The target was a two-component regulator propeller domain-containing protein from the Terrabacteria group, possibly just one domain of it.

Target sequence: GLPVGHVTKFFKDSQGFLWVGSDNGLARFDGSNVVHYLTGNKDSVQTNGSFIHNILEDKKNNLWIFTNKSLCYYQRSLNKIHF

Starting nanobody, numbered sequentially along the chain: QVQLVESGGGLVQAGGSLRLSCAASGNISDIGMVGWYRQTPGSQRELVATIIIDKSSSAGNTNYVDSVKGRFTISGDNAKNTVYLQMSSLKPEDTAVYYCNLEQFDYEEDEVLRYWGQGTQVTVSS

Predicted complex (target, then binder):
């Protein structure tokens, strides 16, 4: 399912995933499964912010994630968020 | 390496207007986030406004703190690598040093880098 917070942004990436930004983190949806990112729970790396303002895809097909505190960068090949 | 230079500060009477500029030079990415912050003596820098920069797009998302909504406008000129803060209906409590901040991802270092300018003084007299 979708994240439990209030949704602030939808973004469909070049790989067909739907990214859902909210006031409590970020989720990725592939039509069947939801993967959660940038939450305040212990099941993810703590970020500089959990309120997602916007998501942009760069020419390398990685994501720039803009939060209430700072920029984060998602590197798809490593499934890694840079803070 | 990136350098940020603020300009446009000065002395203005309450109710007046000023336009601040933040010019960026060096290795500027096509995507980034620019913020204006302000600071009074004895206090921490506080956020004023942010804009998302995307050189493939003509407009970026903006955000403002409540105290400046309706009075300040942040905008960008991608051709000049410059971000502006148009300040209107200025109040004495807007008196501060205004700083520009840029955040971008550095593809060589694989990290988010953060840059600050030197600041420009804004003084609003009653």
């Amino acid at each position: 399912g979708l994240p439990v917070g209030h949704v602030t942004k939808f973004f469909k990436d070049s790989q067909g995933f739907l990214w859902v930004g909210s006031d409590n983190g970020l989720a990725r949806f592939d039509g069947s499964n939801v993967v959660h990112y940038l939450t305040g729970n212990k099941d993810s790396v703590q970020t500089n912010g959990s309120f997602i303002h916007n998501i942009l895809e760069d020419k390398k097909n990685n994501l720039w994630i803009f939060t209430n505190k700072s920029l984060c960068y998602y590197q798809r090949s490593l499934n890694k968020i840079h803070f | 390496q990136v350098q940020l230079v603020e300009s446009g500060g000065g002395l203005v009477q309450a109710g007046g207007s000023l336009r601040l500029s933040c010019a960026a030079s060096g290795n500027i990415s096509d995507i980034g986030m620019v913020g204006w912050y302000r600071q009074t003596p004895g206090s921490q820098r506080e956020l004023v406004a942010t804009i998302i920069i995307d050189k493939s797009s003509s407009a970026g998302n903006t955000n403002y703190v409540d105290s400046v909504k309706g009075r300040f406008t942040i905008s960008g000129d991608n051709a000049k690598n410059t971000v502006y803060l148009q300040m209107s209906s200025l109040k004495p409590e807007d008196t501060a040093v205004y700083y520009c901040n840029l955040e971008q991802f550095d593809y060589e270092e694989d990290e988010v880098l953060r840059y600050w300018g030197q600041g420009t003084q804004v003084t609003v007299s009653s």

The structures and binding effects you will meet here were all predicted by computer, and experiments might tell a different story.

## Mutant 1

Taken alone, p.Tyr107Ile was predicted to bind far less tightly than the working design, at this point our starting nanobody. Tyr107, in CDR3, had hydrogen-bonded to the target's Asp58 and Trp64 and rested against Lys60 and Tyr73. Isoleucine offers neither ring nor hydroxyl, which may explain why no reliable complex emerged.

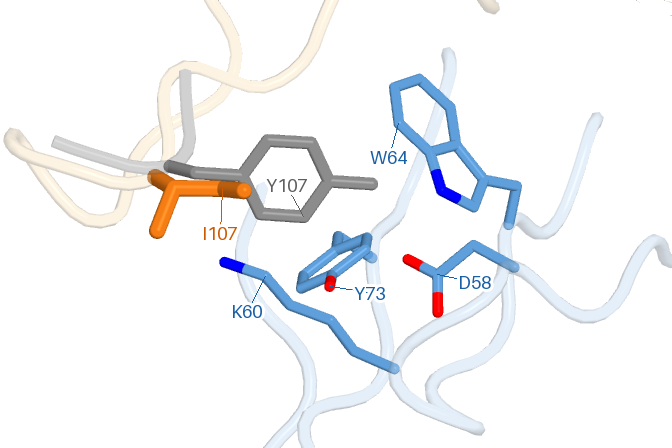
Here is p.Tyr107Ile near Asp58, Lys60, Trp64 and Tyr73, with the old side chain gray, the new one orange and target residues blue. Each close-up shows one of several predicted models, with close polar atoms joined by dashes; the discussion ignores those that don't recur across predictions.

## Mutant 2

Predicted affinity following p.Phe105Trp/p.Asp110Glu turned out higher, and this became the working design. In CDR3, Phe105 had leaned on the target's Trp64, Tyr73 and His82, and tryptophan kept the latter two. Residue 110 traded a backbone hydrogen bond with target His82 for a hydrogen bond to Gln75. A broader ring or a longer reach could have helped, but the changes came together, so neither can take the credit.

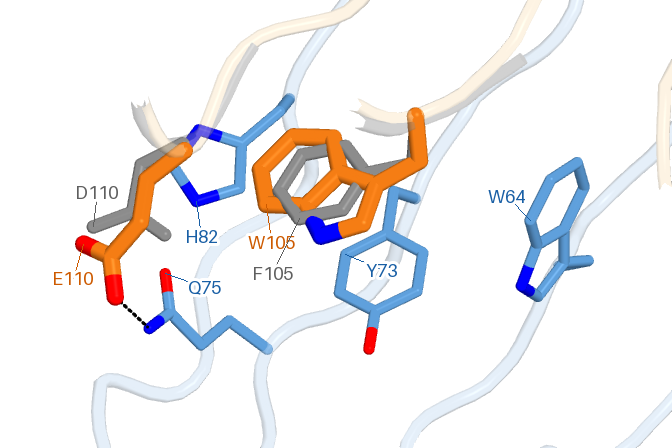
We see p.Phe105Trp/p.Asp110Glu with the target's Trp64, Tyr73, Gln75 and His82.

## Mutant 3

Under p.Ile31Tyr/p.Ile52Phe, modelled affinity moved sharply downward. Ile31 in CDR1 had sat against the target's Trp64 and Phe66, whereas tyrosine only grazed Asn54. In CDR2, residue 52 kept target Phe66 but exchanged Asn54 for His53. The whole binder shifted, suggesting that these rings together were too bulky for the original fit.

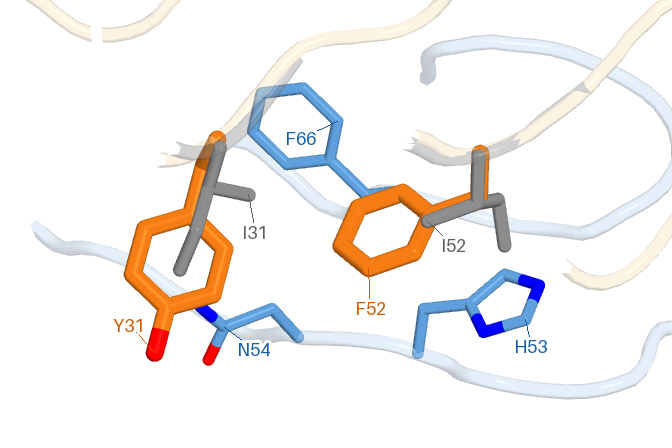
With the old binder laid onto the new pose, p.Ile31Tyr/p.Ile52Phe appears beside target His53, Asn54 and Phe66.

## Mutant 4

The p.Glu103Gln/p.Tyr107Val mutant was expected to bind much more weakly than the working design, and its placement was uncertain. Glu103, in CDR3, had lain against the target's Ser70 and Leu71, hydrogen-bonding to the Leu71 backbone. Glutamine removed its charge, but losing Tyr107 could have been enough, judging by the first mutant.

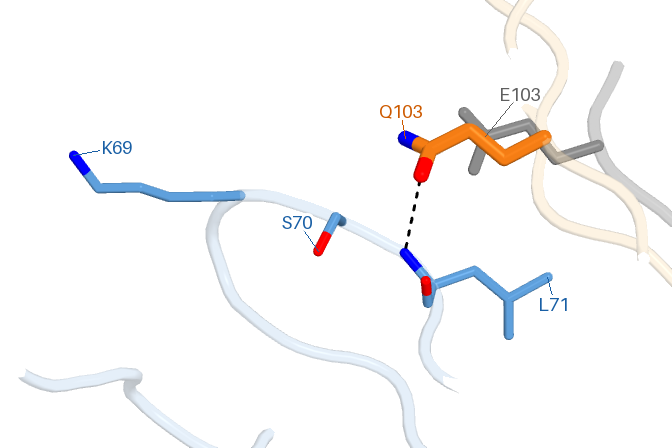
This view shows p.Glu103Gln with target Lys69, Ser70 and Leu71.

## Mutant 5

Computed affinity following p.Ser29Gly/p.Ile52Arg came out lower. Residue 29, in CDR1, had no lasting target contact either way. Arg52 still met the target's Phe66, but touched Leu56 instead of Asn54. A charged side chain may suit these greasy neighbors poorly, though glycine could also have loosened CDR1.

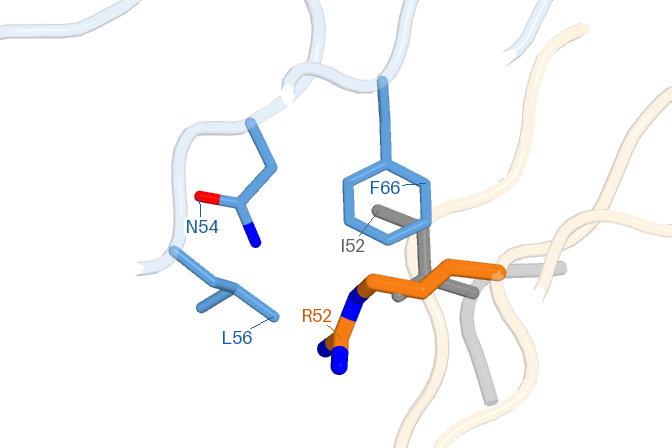
Here p.Ile52Arg is drawn with target Asn54, Leu56 and Phe66.

## Mutant 6

With p.Asp54Glu/p.Arg114Ile, predicted affinity fell steeply, and no dependable pose was found. The binder's Asp54, in CDR2, had only brushed target Leu56, while Arg114, in CDR3, had skimmed Ser70, Leu71 and Phe83. Such faint contacts did not explain the loss.

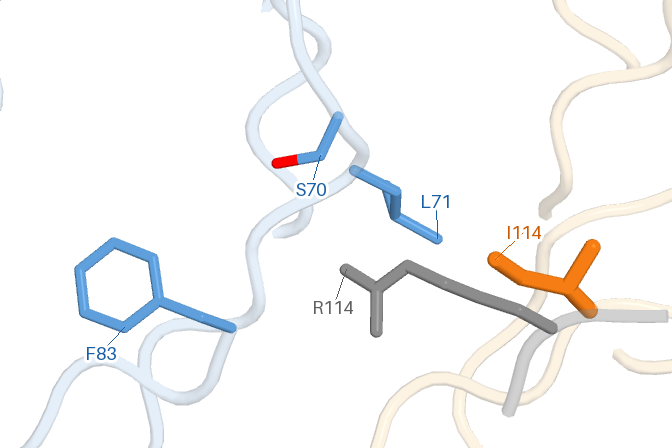
We see p.Arg114Ile near target Ser70, Leu71 and Phe83.

## Mutant 7

The p.Glu103Gly/p.Trp105Phe mutant was modelled as binding far less tightly than the working design, with no convincing complex. Glycine removed the side chain that had lain along target Ser70 and Leu71, and phenylalanine shrank the ring facing Tyr73 and His82. Our starting nanobody had docked with Phe105, so suspicion fell more on the glycine, without proof.

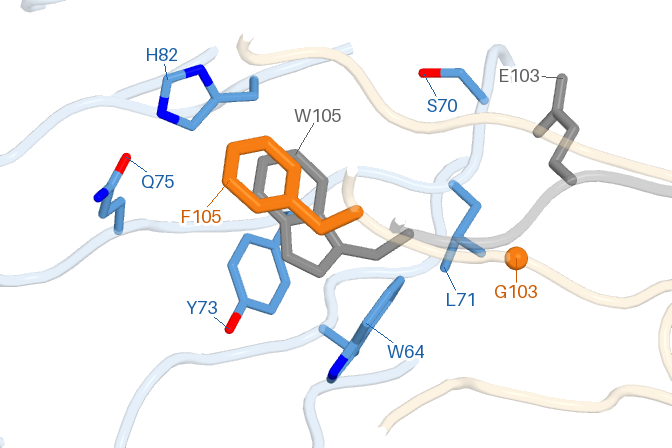
This is p.Glu103Gly/p.Trp105Phe among target Trp64, Ser70, Leu71, Tyr73, Gln75 and His82.

## Mutant 8

Affinity following p.Tyr107Asp/p.Arg114Pro was predicted to be much lower. Asp107 formed a salt bridge with the target's Lys60, but gave up tyrosine's contacts with Asp58 and Tyr73. Pro114 had no persistent target contact and may have distorted CDR3. Notice that a new salt bridge did not guarantee a better design.

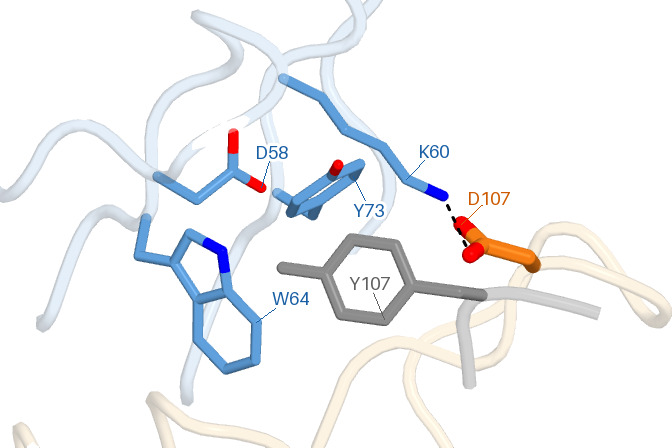
Here p.Tyr107Asp is shown with target Asp58, Lys60, Trp64 and Tyr73.

## Mutant 9

Under p.Tyr107Met, computed affinity dropped a long way, and the binder found no trustworthy position. Methionine is long and hydrophobic, but cannot reproduce tyrosine's hydrogen bond to target Asp58 or its flat face against Lys60 and Tyr73. Greasiness alone was apparently not enough.

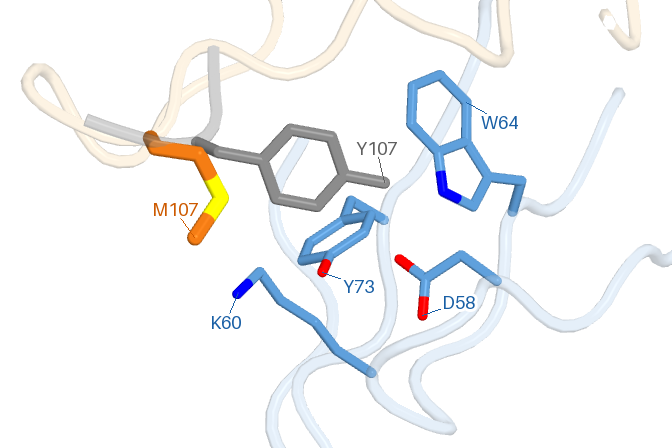
This view places p.Tyr107Met beside target Asp58, Lys60, Trp64 and Tyr73.

## Mutant 10

Taken alone, p.Met33Arg was predicted to bind more tightly, and it became the working design. Met33, in CDR1, had nestled against the target's Phe66, Ser70 and Leu71. Arginine kept all of that and added hydrogen bonds to the backbone of Thr67 and Asn68, where a strand runs into a loop. Its long stem probably stood in for methionine while its tip reached the backbone carbonyls.

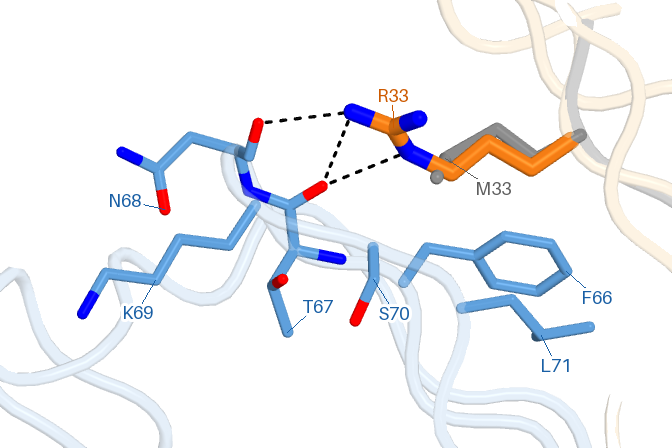
We see p.Met33Arg along the target stretch from Phe66 to Leu71.

## Mutant 11

Modelled affinity following p.Glu111Lys was essentially unchanged, so the working design stayed as it was. Neither side chain at this CDR3 position held any regular contact with the target, which presumably made the charge reversal harmless.

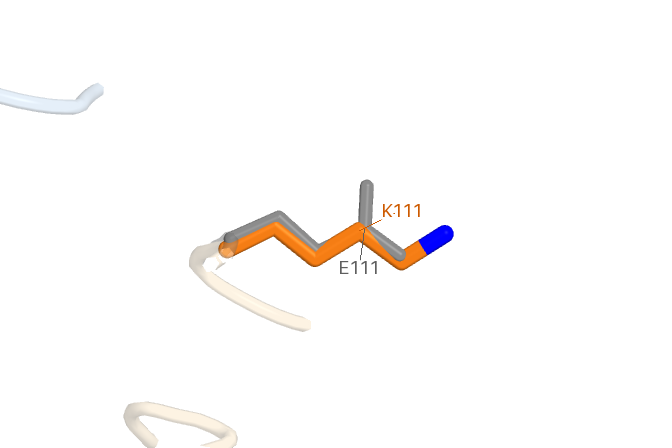
Here is p.Glu111Lys, with no target residue close enough to draw.

## Mutant 12

Under p.Arg33Lys, expected affinity moved downward. Lysine kept target Phe66 and the hydrogen bond to Thr67's backbone, but lost Ser70, Leu71 and the bond to Asn68. The charge was the same, so arginine's broad, forked tip seemed to matter.

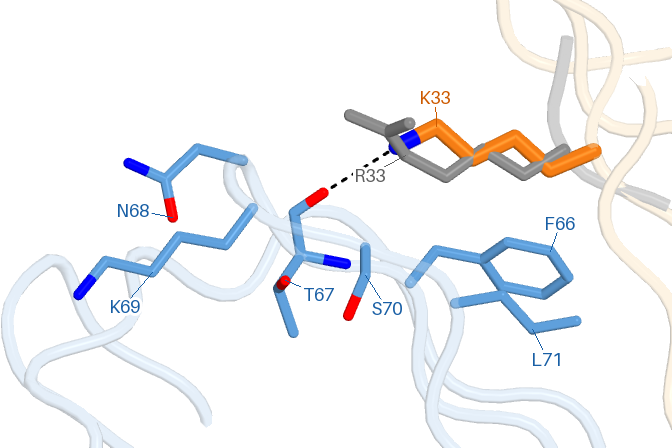
This is p.Arg33Lys beside target residues Phe66 through Leu71.

## Mutant 13

The p.Ser29Phe/p.Gly32Ala mutant was predicted to bind more tightly and took over as the working design. Residue 29 still had no stable target contact. Gly32 had grazed the target's Trp64 and Phe66, and alanine grazed just Phe66. Some contacts elsewhere even disappeared, so the interface did not account for the gain. Perhaps these changes steadied CDR1, but that is a guess.

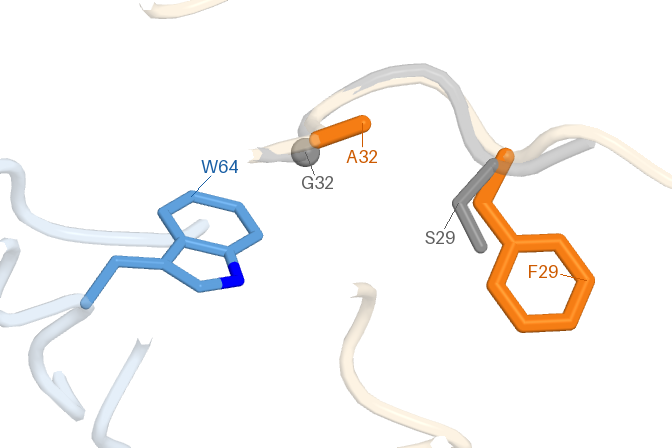
Here p.Ser29Phe/p.Gly32Ala is drawn with target Trp64.

## Mutant 14

Computed affinity following p.Arg33Ala/p.Thr50Arg turned out lower. Of Arg33's target contacts, alanine retained only Phe66. In CDR2, Thr50 had hardly reached target His53, whereas Arg50 met Phe66 and hydrogen-bonded to Thr67's backbone. It looked like a partial substitute for Arg33, without the bond to Asn68.

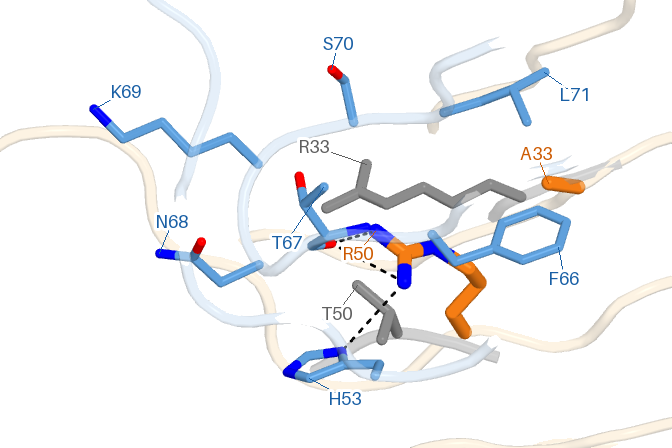
We see p.Arg33Ala/p.Thr50Arg with target His53 and Phe66 through Leu71.

## Mutant 15

With p.Ile52Arg/p.Glu103Ile, predicted affinity plunged, leaving no credible pose. Arginine replaced a compact side chain against target Asn54 and Phe66, and isoleucine removed the polar group beside Leu71's backbone. Both positions had featured in earlier losses, and either change could have been responsible.

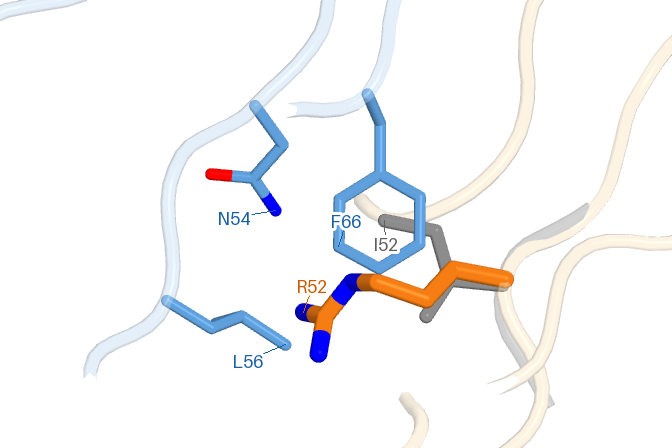
With the mutant laid onto the earlier design's pose, p.Ile52Arg appears beside target Asn54, Leu56 and Phe66.

## Mutant 16

The p.Arg33Met/p.Trp105Phe mutant, which restored two starting residues, was expected to bind far less tightly than the working design. Met33 kept the packing on target Phe66, Ser70 and Leu71 but lost the backbone hydrogen bonds. Phe105 touched target Trp64 as well as Tyr73 and His82. The result fitted the earlier benefit of Arg33, though it could not isolate either change.

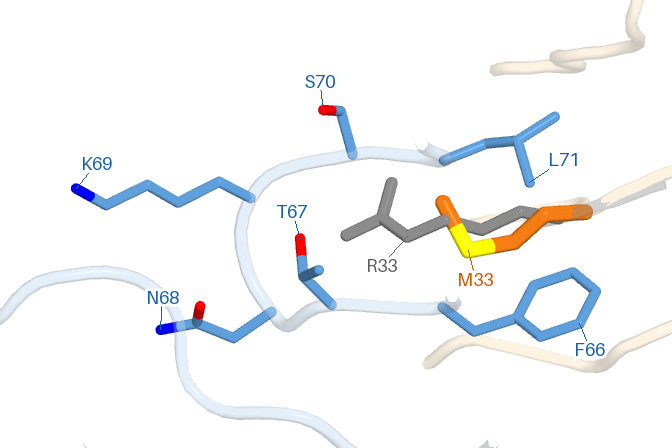
This view shows p.Arg33Met along target Phe66 through Leu71.

## Mutant 17

Modelled affinity following p.Ile31Leu/p.Tyr107Arg came out far lower, and the binder adopted a different pose. Residue 31 kept the target's Phe66 but left Trp64 for Asn54 and Leu56. Arginine might have paired with target Asp58, yet it held no lasting contact. Losing the tyrosine was the likelier cause.

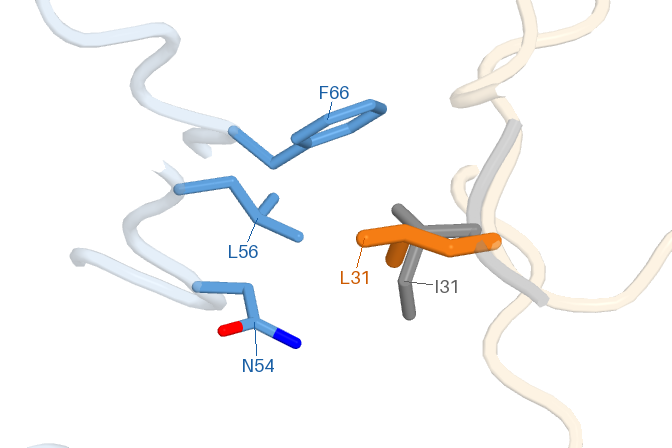
With the old binder laid onto the new pose, p.Ile31Leu is shown near target Asn54, Leu56 and Phe66.

## Mutant 18

Under p.Tyr107Arg/p.Arg114Ser, computed affinity again moved far downward, this time without a reliable complex. Arg114 had been only at the fringe of the interface, while Tyr107 had engaged target Asp58, Lys60, Trp64 and Tyr73. Repulsion from Lys60 may have compounded the loss of the ring, and the serine's share remained unknown.

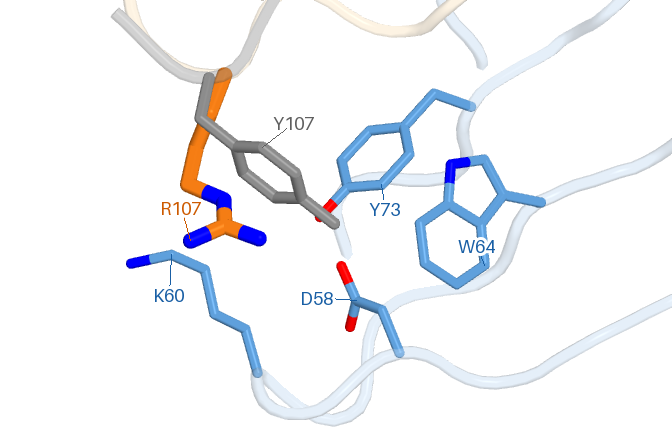
With the mutant laid onto the earlier design's pose, p.Tyr107Arg sits by target Asp58, Lys60, Trp64 and Tyr73.

## Mutant 19

Taken alone, p.Arg33Lys, now on a binder carrying Phe29 and Ala32, was predicted to bind far less tightly than the working design. This time lysine kept target Phe66, Ser70 and Leu71 along with the bond to Thr67's backbone. It again missed Asn68's backbone, and framework Leu47 also lost touch with that target residue. The shared loss pointed to Asn68 as a useful anchor.

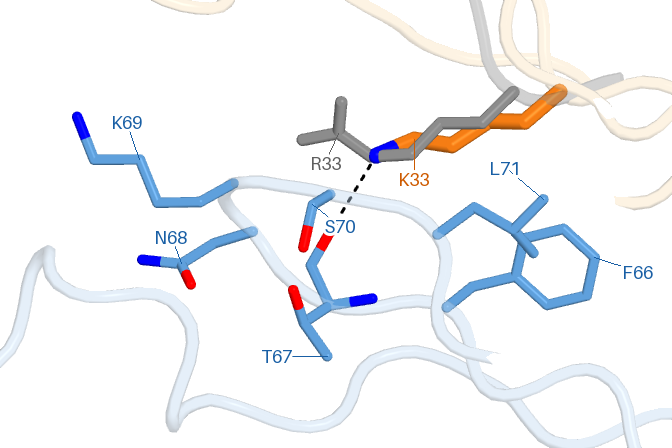
Here p.Arg33Lys is drawn against target Phe66 through Leu71.

## What the target wants

The best design overall was mutant 13, carrying p.Ser29Phe/p.Gly32Ala/p.Met33Arg/p.Phe105Trp/p.Asp110Glu. It had a confidently modelled interface and was predicted to bind far better than the starting nanobody.

Final sequence: QVQLVESGGGLVQAGGSLRLSCAASGNIFDIARVGWYRQTPGSQRELVATIIIDKSSSAGNTNYVDSVKGRFTISGDNAKNTVYLQMSSLKPEDTAVYYCNLEQWDYEEEEVLRYWGQGTQVTVSS

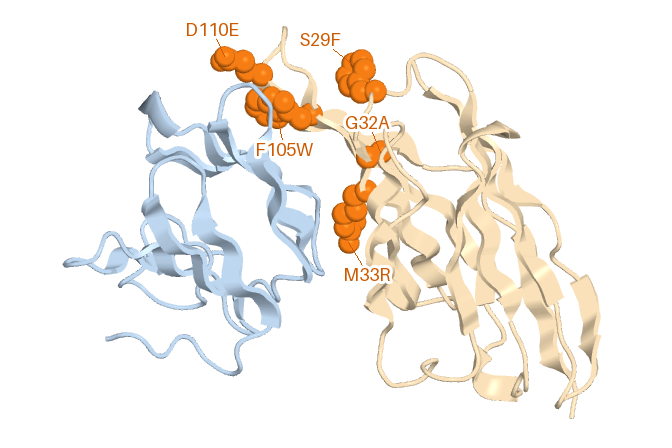
This is the whole final complex, with the target pale blue, the binder pale orange and side chains that differ from the start as orange spheres.

So what did the predictions favor? Most clearly, they favored tyrosine at binder position 107, with its hydroxyl on target Asp58 and its ring among Lys60, Trp64 and Tyr73. They also favored arginine at 33, lying along target Phe66, Ser70 and Leu71 and reaching the backbone of Thr67 and Asn68.

Other preferences rested on combined changes and were less certain. Compact, hydrophobic isoleucines at 31 and 52 suited the target's strands around Phe66, and Glu103 suited the edge at Leu71. Trp105 against target Tyr73 and His82 was favored together with Glu110 on Gln75. Phe29 and Ala32 also helped as a pair, for unclear reasons, while position 111 tolerated a charge reversal.

The predictions argued against aliphatic or charged replacements for Tyr107, and against lysine or methionine for Arg33. More tentatively, they discouraged paired aromatic rings at 31 and 52, arginine at 52, and replacing Glu103 or Arg114.